Student: The target is cerato-platanin from Teratosphaeria: MKTSIATTLLAAASYAAATRVSYDTVYSDKSLSLTRTPCSYGSNGLMTKYGWKNVGEIPTKYVGGSSDVAAWNSDKCGQCYQVDYNGKTIHMLAIDYAGNGLNIAKGGLDELTNGNAYYIGVIDATVTKVDLGSCLTGSSKREATFKA

The starting design is a 94-residue minibinder: MKFDKDGPFSTIRVYLKNEKGDNYRQEIEAEPKDGDIIYVRIKKIPGKEKPTYELMIKLEKKETGEFYMEIYNNITYEEAIEKIKKAFEEIKKK

Here is the predicted structure of the unmutated complex.
Amino acid sequence: MKTSIATTLLAAASYAAATRVSYDTVYSDKSLSLTRTPCSYGSNGLMTKYGWKNVGEIPTKYVGGSSDVAAWNSDKCGQCYQVDYNGKTIHMLAIDYAGNGLNIAKGGLDELTNGNAYYIGVIDATVTKVDLGSCLTGSSKREATFKA
Amino acid sequence: MKFDKDGPFSTIRVYLKNEKGDNYRQEIEAEPKDGDIIYVRIKKIPGKEKPTYELMIKLEKKETGEFYMEIYNNITYEEAIEKIKKAFEEIKKK
Repeated sequence: MKTSIATTLLAAASYAAATRVSYDTVYSDKSLSLTRTPCSYGSNGLMTKYGWKNVGEIPTKYVGGSSDVAAWNSDKCGQCYQVDYNGKTIHMLAIDYAGNGLNIAKGGLDELTNGNAYYIGVIDATVTKVDLGSCLTGSSKREATFKA
Repeated sequence: MKFDKDGPFSTIRVYLKNEKGDNYRQEIEAEPKDGDIIYVRIKKIPGKEKPTYELMIKLEKKETGEFYMEIYNNITYEEAIEKIKKAFEEIKKK
């Protein structure tokens, strides 16, 4: 007779805490060079890994800074964040440092706030790290705009 | 920081960005005549009682392409200015 042991697999809970999310219009500037960020060169740099030179070449909707990107060539360069606020969801790809949570393209905060980013300035949101693919958009369309 | 055409820099660019709310940014890009590039960014971070500042200083070494970068947060504006002055003094000594 086999001894039946009920094995409960406890999955590690993905713990999403409230995080400050603010905006900066610099992340809406498609000409912003990645050389002005910690995520330019080096083994983790986005110019090195993907050949992106500026924000406009990145096949993503929103970019920004994260407090996880704390040094040049951080292993959190290119981390995709899911941001949830009042039943709305966006994704932000980290290219830069931010001092306290996330600092994102204005369009992203506008999407979360029904166009009120300017008046609100900062929100407390649920932020979850997700795979890079969640930030990237359709490759054939972005490939055409990505070529320099 | 004031441009001196006879000094060690060929170019100094200063960018100021003030927006309603928390978004204040000051950027300085200086190109030494010997080829190393300094990029400095100061962001104002709102606080409960008073603002603090975030400072990023990047030096790109022309010879190797290597980046040296220091990031400071939770500092005063005066502390940020002192750190910038020290970085520029180090460039002048080269």

How does it sit?

Tutor: Its strands lie mostly against target loops. Binder Arg25 and Lys43 form salt bridges with target Asp24, Arg41 with Asp96, and Glu27 and Glu29 with Arg36, while hydrophobic side chains cover target Pro38, Trp72 and Tyr97. All structures and outcomes here are computed, not measured.

Student: In the binder's third and fifth strands, Arg41 pairs with target Asp96 and Phe67 rests on Tyr41 and Trp72. Is R41T/F67L worth keeping?

Tutor: No, predicted binding declines. The mutant has no reliable pose. Threonine cannot keep the salt bridge, but either mutation could be responsible.

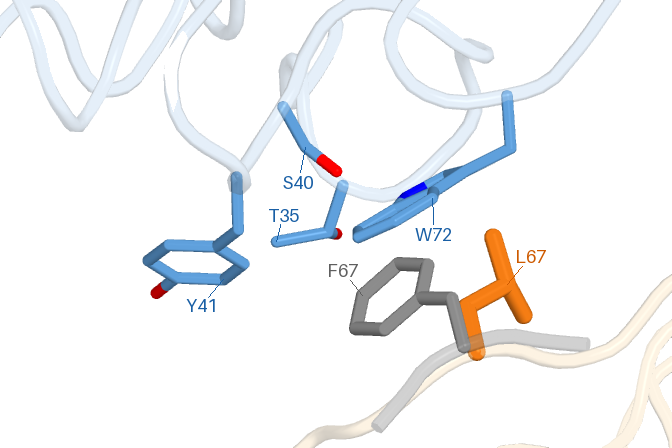
F67L, overlaid on the earlier pose near target Tyr41 and Trp72, with the old side chain gray, the new one orange and target residues blue. Here and below, any dashes link polar atoms that lie close in one sampled model; the discussion ignores those that don't recur across predictions.

Student: Binder Met69, in the fifth strand, touches target Pro38 and Trp72. What does M69T do?

Tutor: It reduces predicted binding and leaves the placement uncertain. Short, polar threonine probably cannot cover those rings as methionine does.

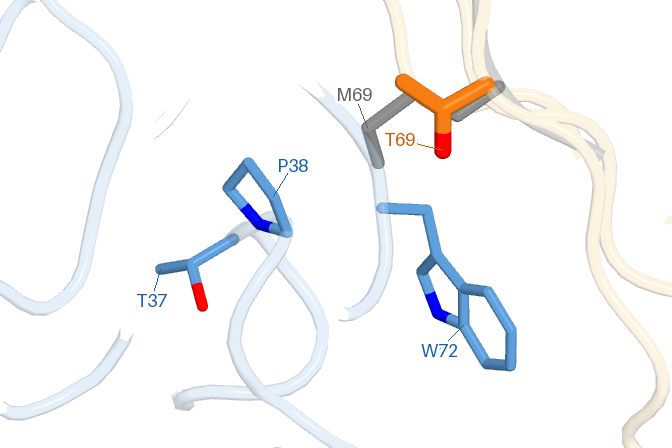
M69T, overlaid on the earlier pose near target Pro38 and Trp72.

Student: Does F67G alone, removing the binder ring that lies on target Tyr41 and Trp72, gain or lose affinity?

Tutor: It gains a great deal of predicted affinity and becomes the current lead. Glycine only grazes Trp72, but the pose shifts: binder Lys58 now reaches Trp72 and the Thr37 backbone, and Glu60 hydrogen-bonds to target Ser40. The ring may have obstructed this seating.

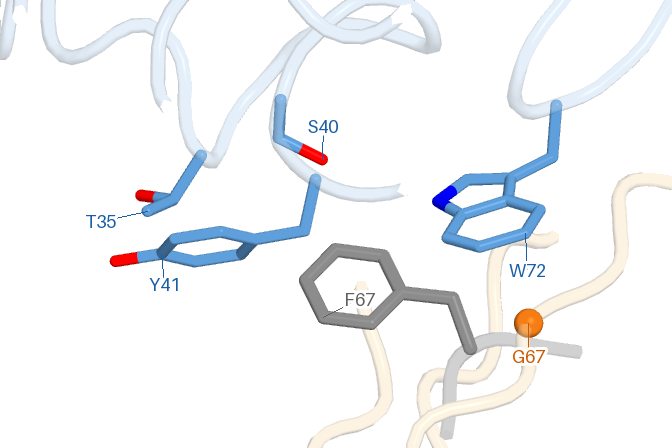
F67G beside target Tyr41 and Trp72.

Student: Binder Ile71, in the fifth strand, contacts target Ala70 and Tyr97. Gain, loss or no change from I71Y?

Tutor: A large predicted loss. Tyrosine adds target Pro38 and Ala71, but binder Glu54 leaves Tyr97 and Lys58 loses its Thr37 bond. Its bulk seems to disturb neighbouring contacts.

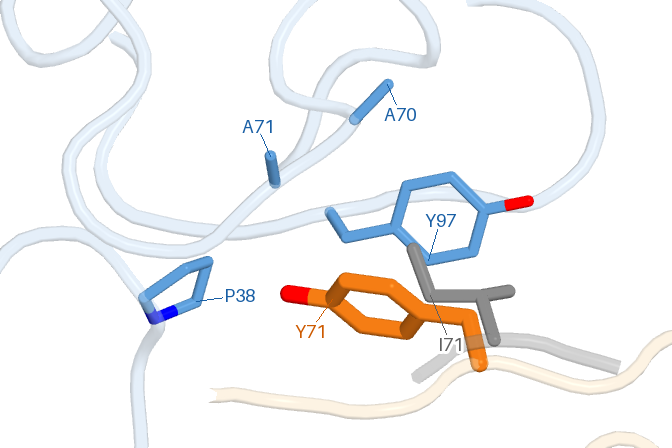
I71Y among target Pro38, Ala70, Ala71 and Tyr97.

Student: Binder Glu29, in the second strand, pairs with target Arg36, and Met69 now covers Pro38, Ala70, Ala71 and Trp72. Is E29Q/M69R better, worse or a tie?

Tutor: Far worse in the prediction, with no dependable pose. Removing a salt bridge or putting charge into a hydrophobic patch could each contribute.

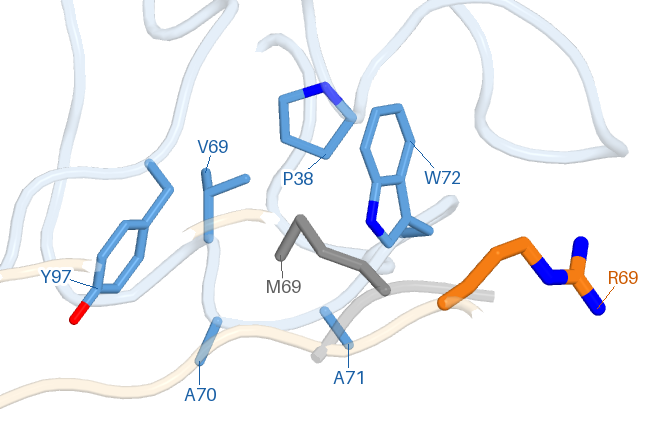
M69R near target Pro38, Ala70, Ala71 and Trp72.

Student: Binder Tyr39, in the third strand, leans on target Arg36. Is Y39R good or bad for binding?

Tutor: Very bad, as modelled. Arginine touches Arg36 and bonds to the Thr35 backbone, while binder Glu19 loses its bond to target Thr25. Placing positive charge beside Arg36 is probably costly.

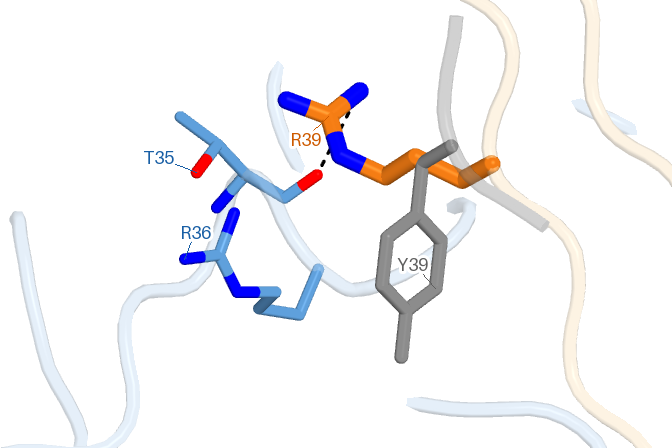
Y39R beside target Thr35 and Arg36.

Student: In the first strand, binder Glu19 bonds to target Thr25, near the like-charged Asp24. In the fourth, Lys58 bonds to Thr35, Thr37 and Ser40 and touches Trp72. Would you keep E19P/K58N?

Tutor: No, binding is predicted to weaken. Proline makes no lasting contact, asparagine only brushes target Thr37, Pro38 and Trp72, and binder Lys20 leaves target Tyr118. Both mutations give up hydrogen bonds, so either might matter.

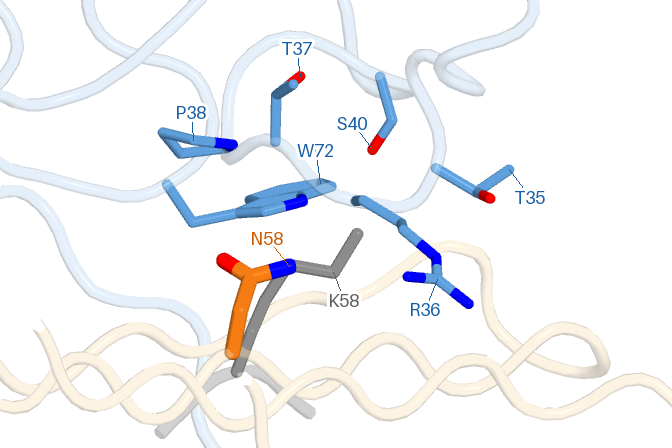
K58N near target Thr37, Pro38 and Trp72.

Student: Binder Tyr39 rests on target Arg36, and fourth-strand Glu60 bonds to Ser40 and Trp72. What follows from Y39D/E60Q?

Tutor: Greatly reduced predicted binding, without a trustworthy pose. Aspartate might seem to suit Arg36, but losing the ring could outweigh that. E60Q may also contribute.

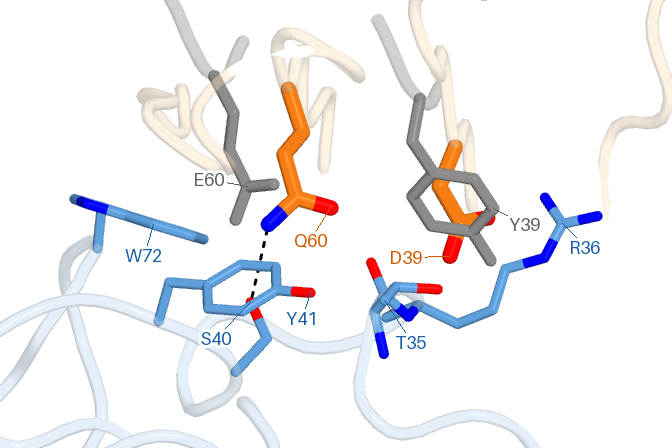
Y39D/E60Q near target Arg36, Ser40 and Trp72.

Student: How does K58N fare alone, replacing the lysine that reaches target Thr35, Thr37, Ser40 and Trp72?

Tutor: It loses predicted affinity, even without E19P. Asparagine again just skims Thr37, Pro38 and Trp72, so it is probably too short.

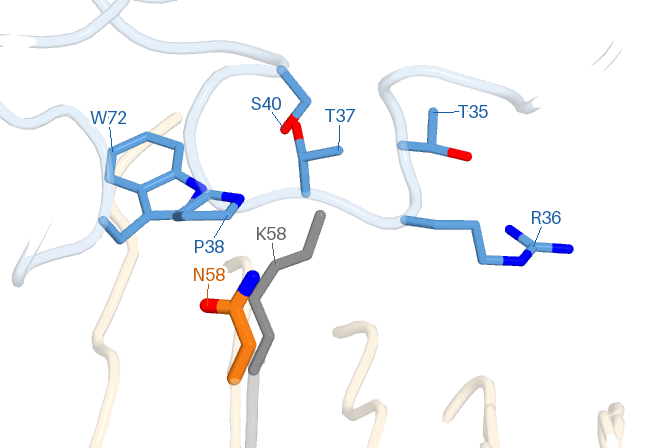
K58N near target Thr35, Thr37, Ser40 and Trp72.

Student: Binder Glu54, in the fourth strand, lies against target Tyr97. Gain or loss from E54D?

Tutor: A predicted loss. Aspartate holds no steady contact, and binder Glu19 loses its bond to target Thr25. The charge is unchanged, which suggests that reach matters.

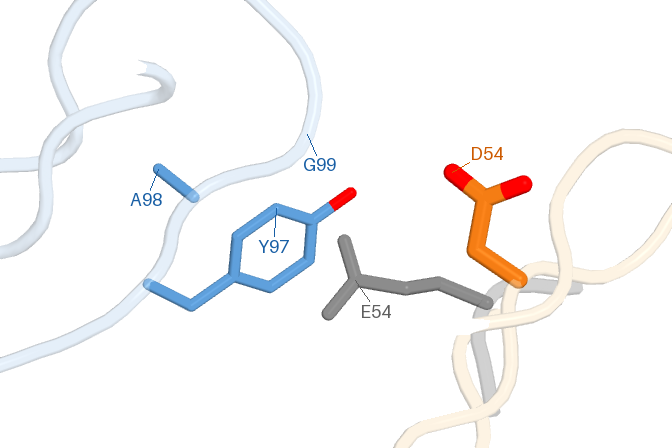
E54D near target Tyr97 and Gly99.

Student: Binder Lys17, in the first strand, sits near the like-charged target Arg36, and Lys58 still bonds to the Thr35 to Ser40 loop. How does K17Y/K58M compare?

Tutor: Better by prediction, and it becomes the current lead. Tyr17 touches target Val26 and bonds to Arg36, while Met58 lies along Arg36, Thr37 and Pro38. Binder Glu19 and Glu60 lose their bonds to Thr25 and Ser40, and Ile71 leaves Ala70. Less repulsion and new packing may both help, but neither mutation can be credited alone.

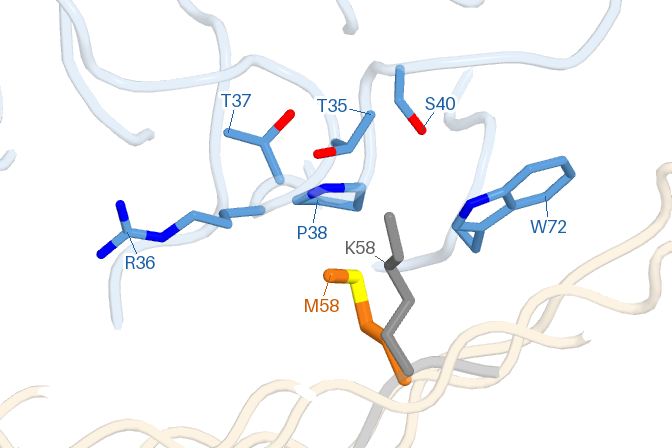
K58M along target Arg36, Thr37 and Pro38.

Student: Binder Ile71 now rests on target Tyr97. Is I71K good or bad?

Tutor: Very bad for predicted binding. Lysine touches Tyr97 and bonds to the Ala70 backbone, binder Met56 reaches Tyr97, and Glu60 regains Ser40. Those gains don't explain the result; charge may be unwelcome in this nonpolar spot.

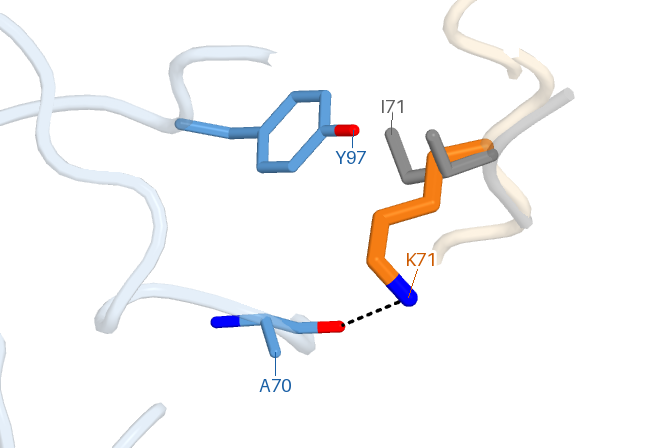
I71K beside target Ala70 and Tyr97.

Student: Binder Gly67 hardly meets target Trp72. Is G67F worth adopting?

Tutor: No, predicted binding falls sharply. The ring again covers target Tyr41 and Trp72, and binder Ile71 regains Ala70. Despite those contacts, the reversal supports the idea that bulk here hinders seating.

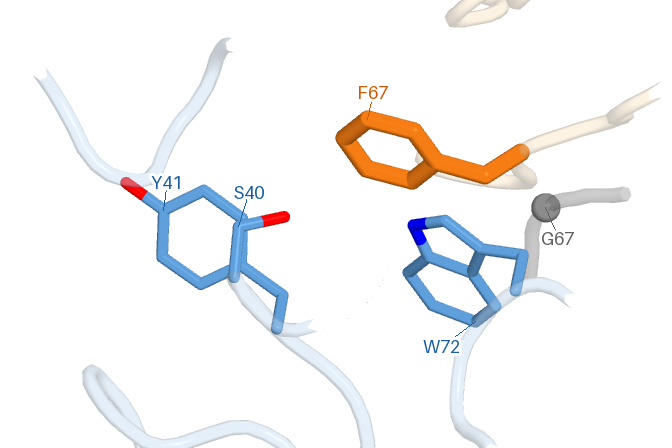
G67F beside target Tyr41 and Trp72.

Student: And I71F, at the binder isoleucine lying on target Tyr97?

Tutor: Reduced predicted binding. The ring spreads over target Pro38, Ala70, Ala71 and Tyr97. Binder Glu54 trades Tyr97 for packing on Gly99, Met58 loses Pro38, and Met69 loses Ala70. Like tyrosine, it appears to crowd its neighbours.

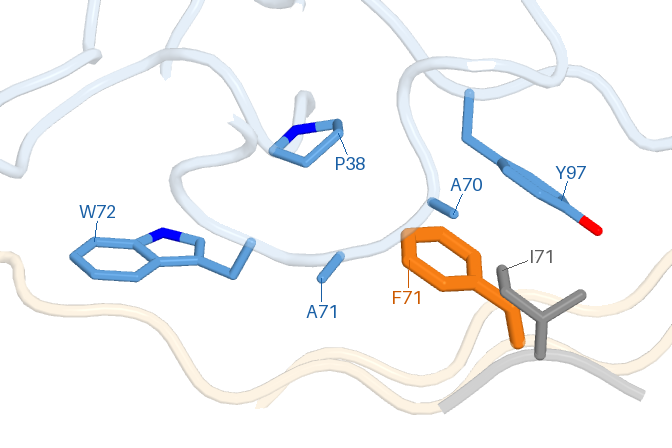
I71F among target Pro38, Ala70, Ala71 and Tyr97.

Student: Binder Glu29 now only grazes target Thr35 and Arg36, while Met69 spans Pro38, Ala70, Ala71, Trp72 and Tyr97. Does E29Y/M69L gain or lose affinity?

Tutor: It loses predicted affinity. Tyr29 finds no stable contact, and leucine misses Ala70 and Tyr97, although binder Met56, Met58 and Ile71 pick up Pro38, Trp72 and Ala70, respectively. Methionine's reach may matter, but the mutations aren't separated.

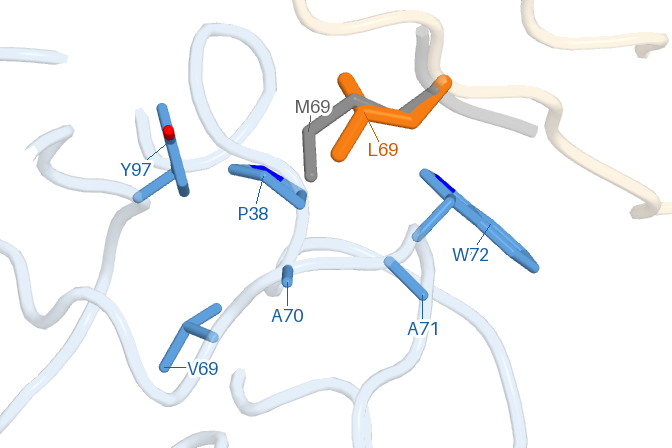
M69L near target Pro38, Ala71 and Trp72.

Student: Binder Glu54 touches target Tyr97 and bonds to the Gly99 backbone. Gain or loss from E54Y?

Tutor: A predicted gain, making this the current lead. Tyrosine lies against Tyr97 and Gly99. Binder Arg41 gains a bond to the Arg36 backbone, Pro46 meets Ser22 and Met56 meets Tyr97, though Lys43 loses its Asn103 bond. A broad ring probably covers this surface better than either acidic side chain.

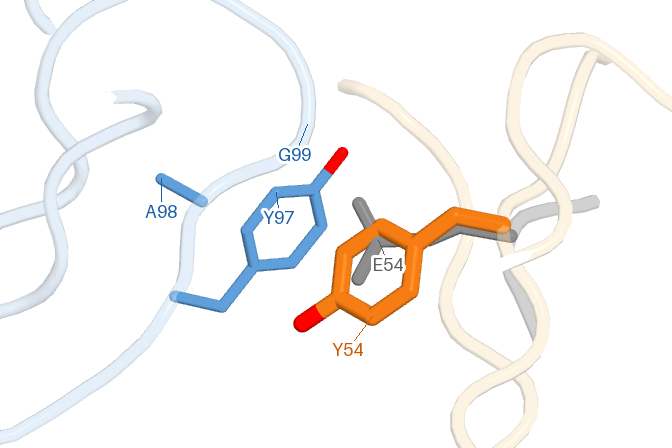
E54Y against target Tyr97 and Gly99.

Student: Which design comes out best overall?

Tutor: The one carrying K17Y/E54Y/K58M/F67G, which has a confidently modelled interface and is predicted to bind far better than the start: MKFDKDGPFSTIRVYLYNEKGDNYRQEIEAEPKDGDIIYVRIKKIPGKEKPTYYLMIMLEKKETGEGYMEIYNNITYEEAIEKIKKAFEEIKKK

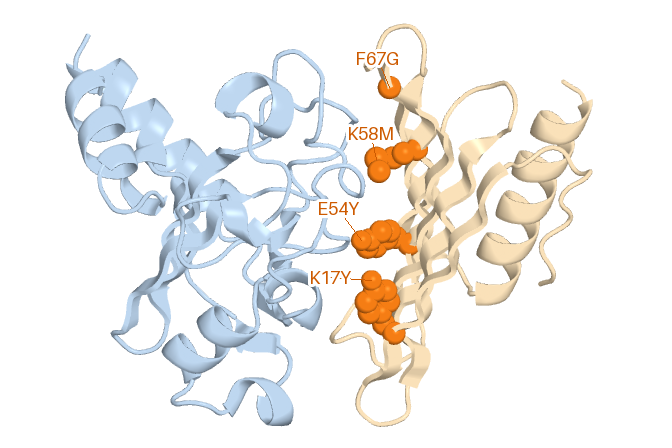
The final complex, with the target pale blue, the binder pale orange and the side chains that differ from the start as orange spheres.

Student: So what does this target want from a binder?

Tutor: The predictions favor fitted, uncharged coverage of target Pro38, Ala70, Ala71, Trp72 and Tyr97: methionine at binder position 69, isoleucine at 71 and tyrosine at 54, with glycine at 67 apparently leaving room to settle. Beside target Arg36 they favor Tyr39 and, as a pair, Tyr17 and Met58. Salt bridges persist from binder Arg25 and Lys43 to target Asp24, Glu27 to Arg36, and Arg41 to Asp96, though none is tested alone.

They disfavor phenylalanine at 67, rings or lysine at 71, arginine at 39, and shorter polar side chains at 54, 58 and 69. Extra contacts at one position often come with weaker predicted binding, so judge each mutation by the whole interface.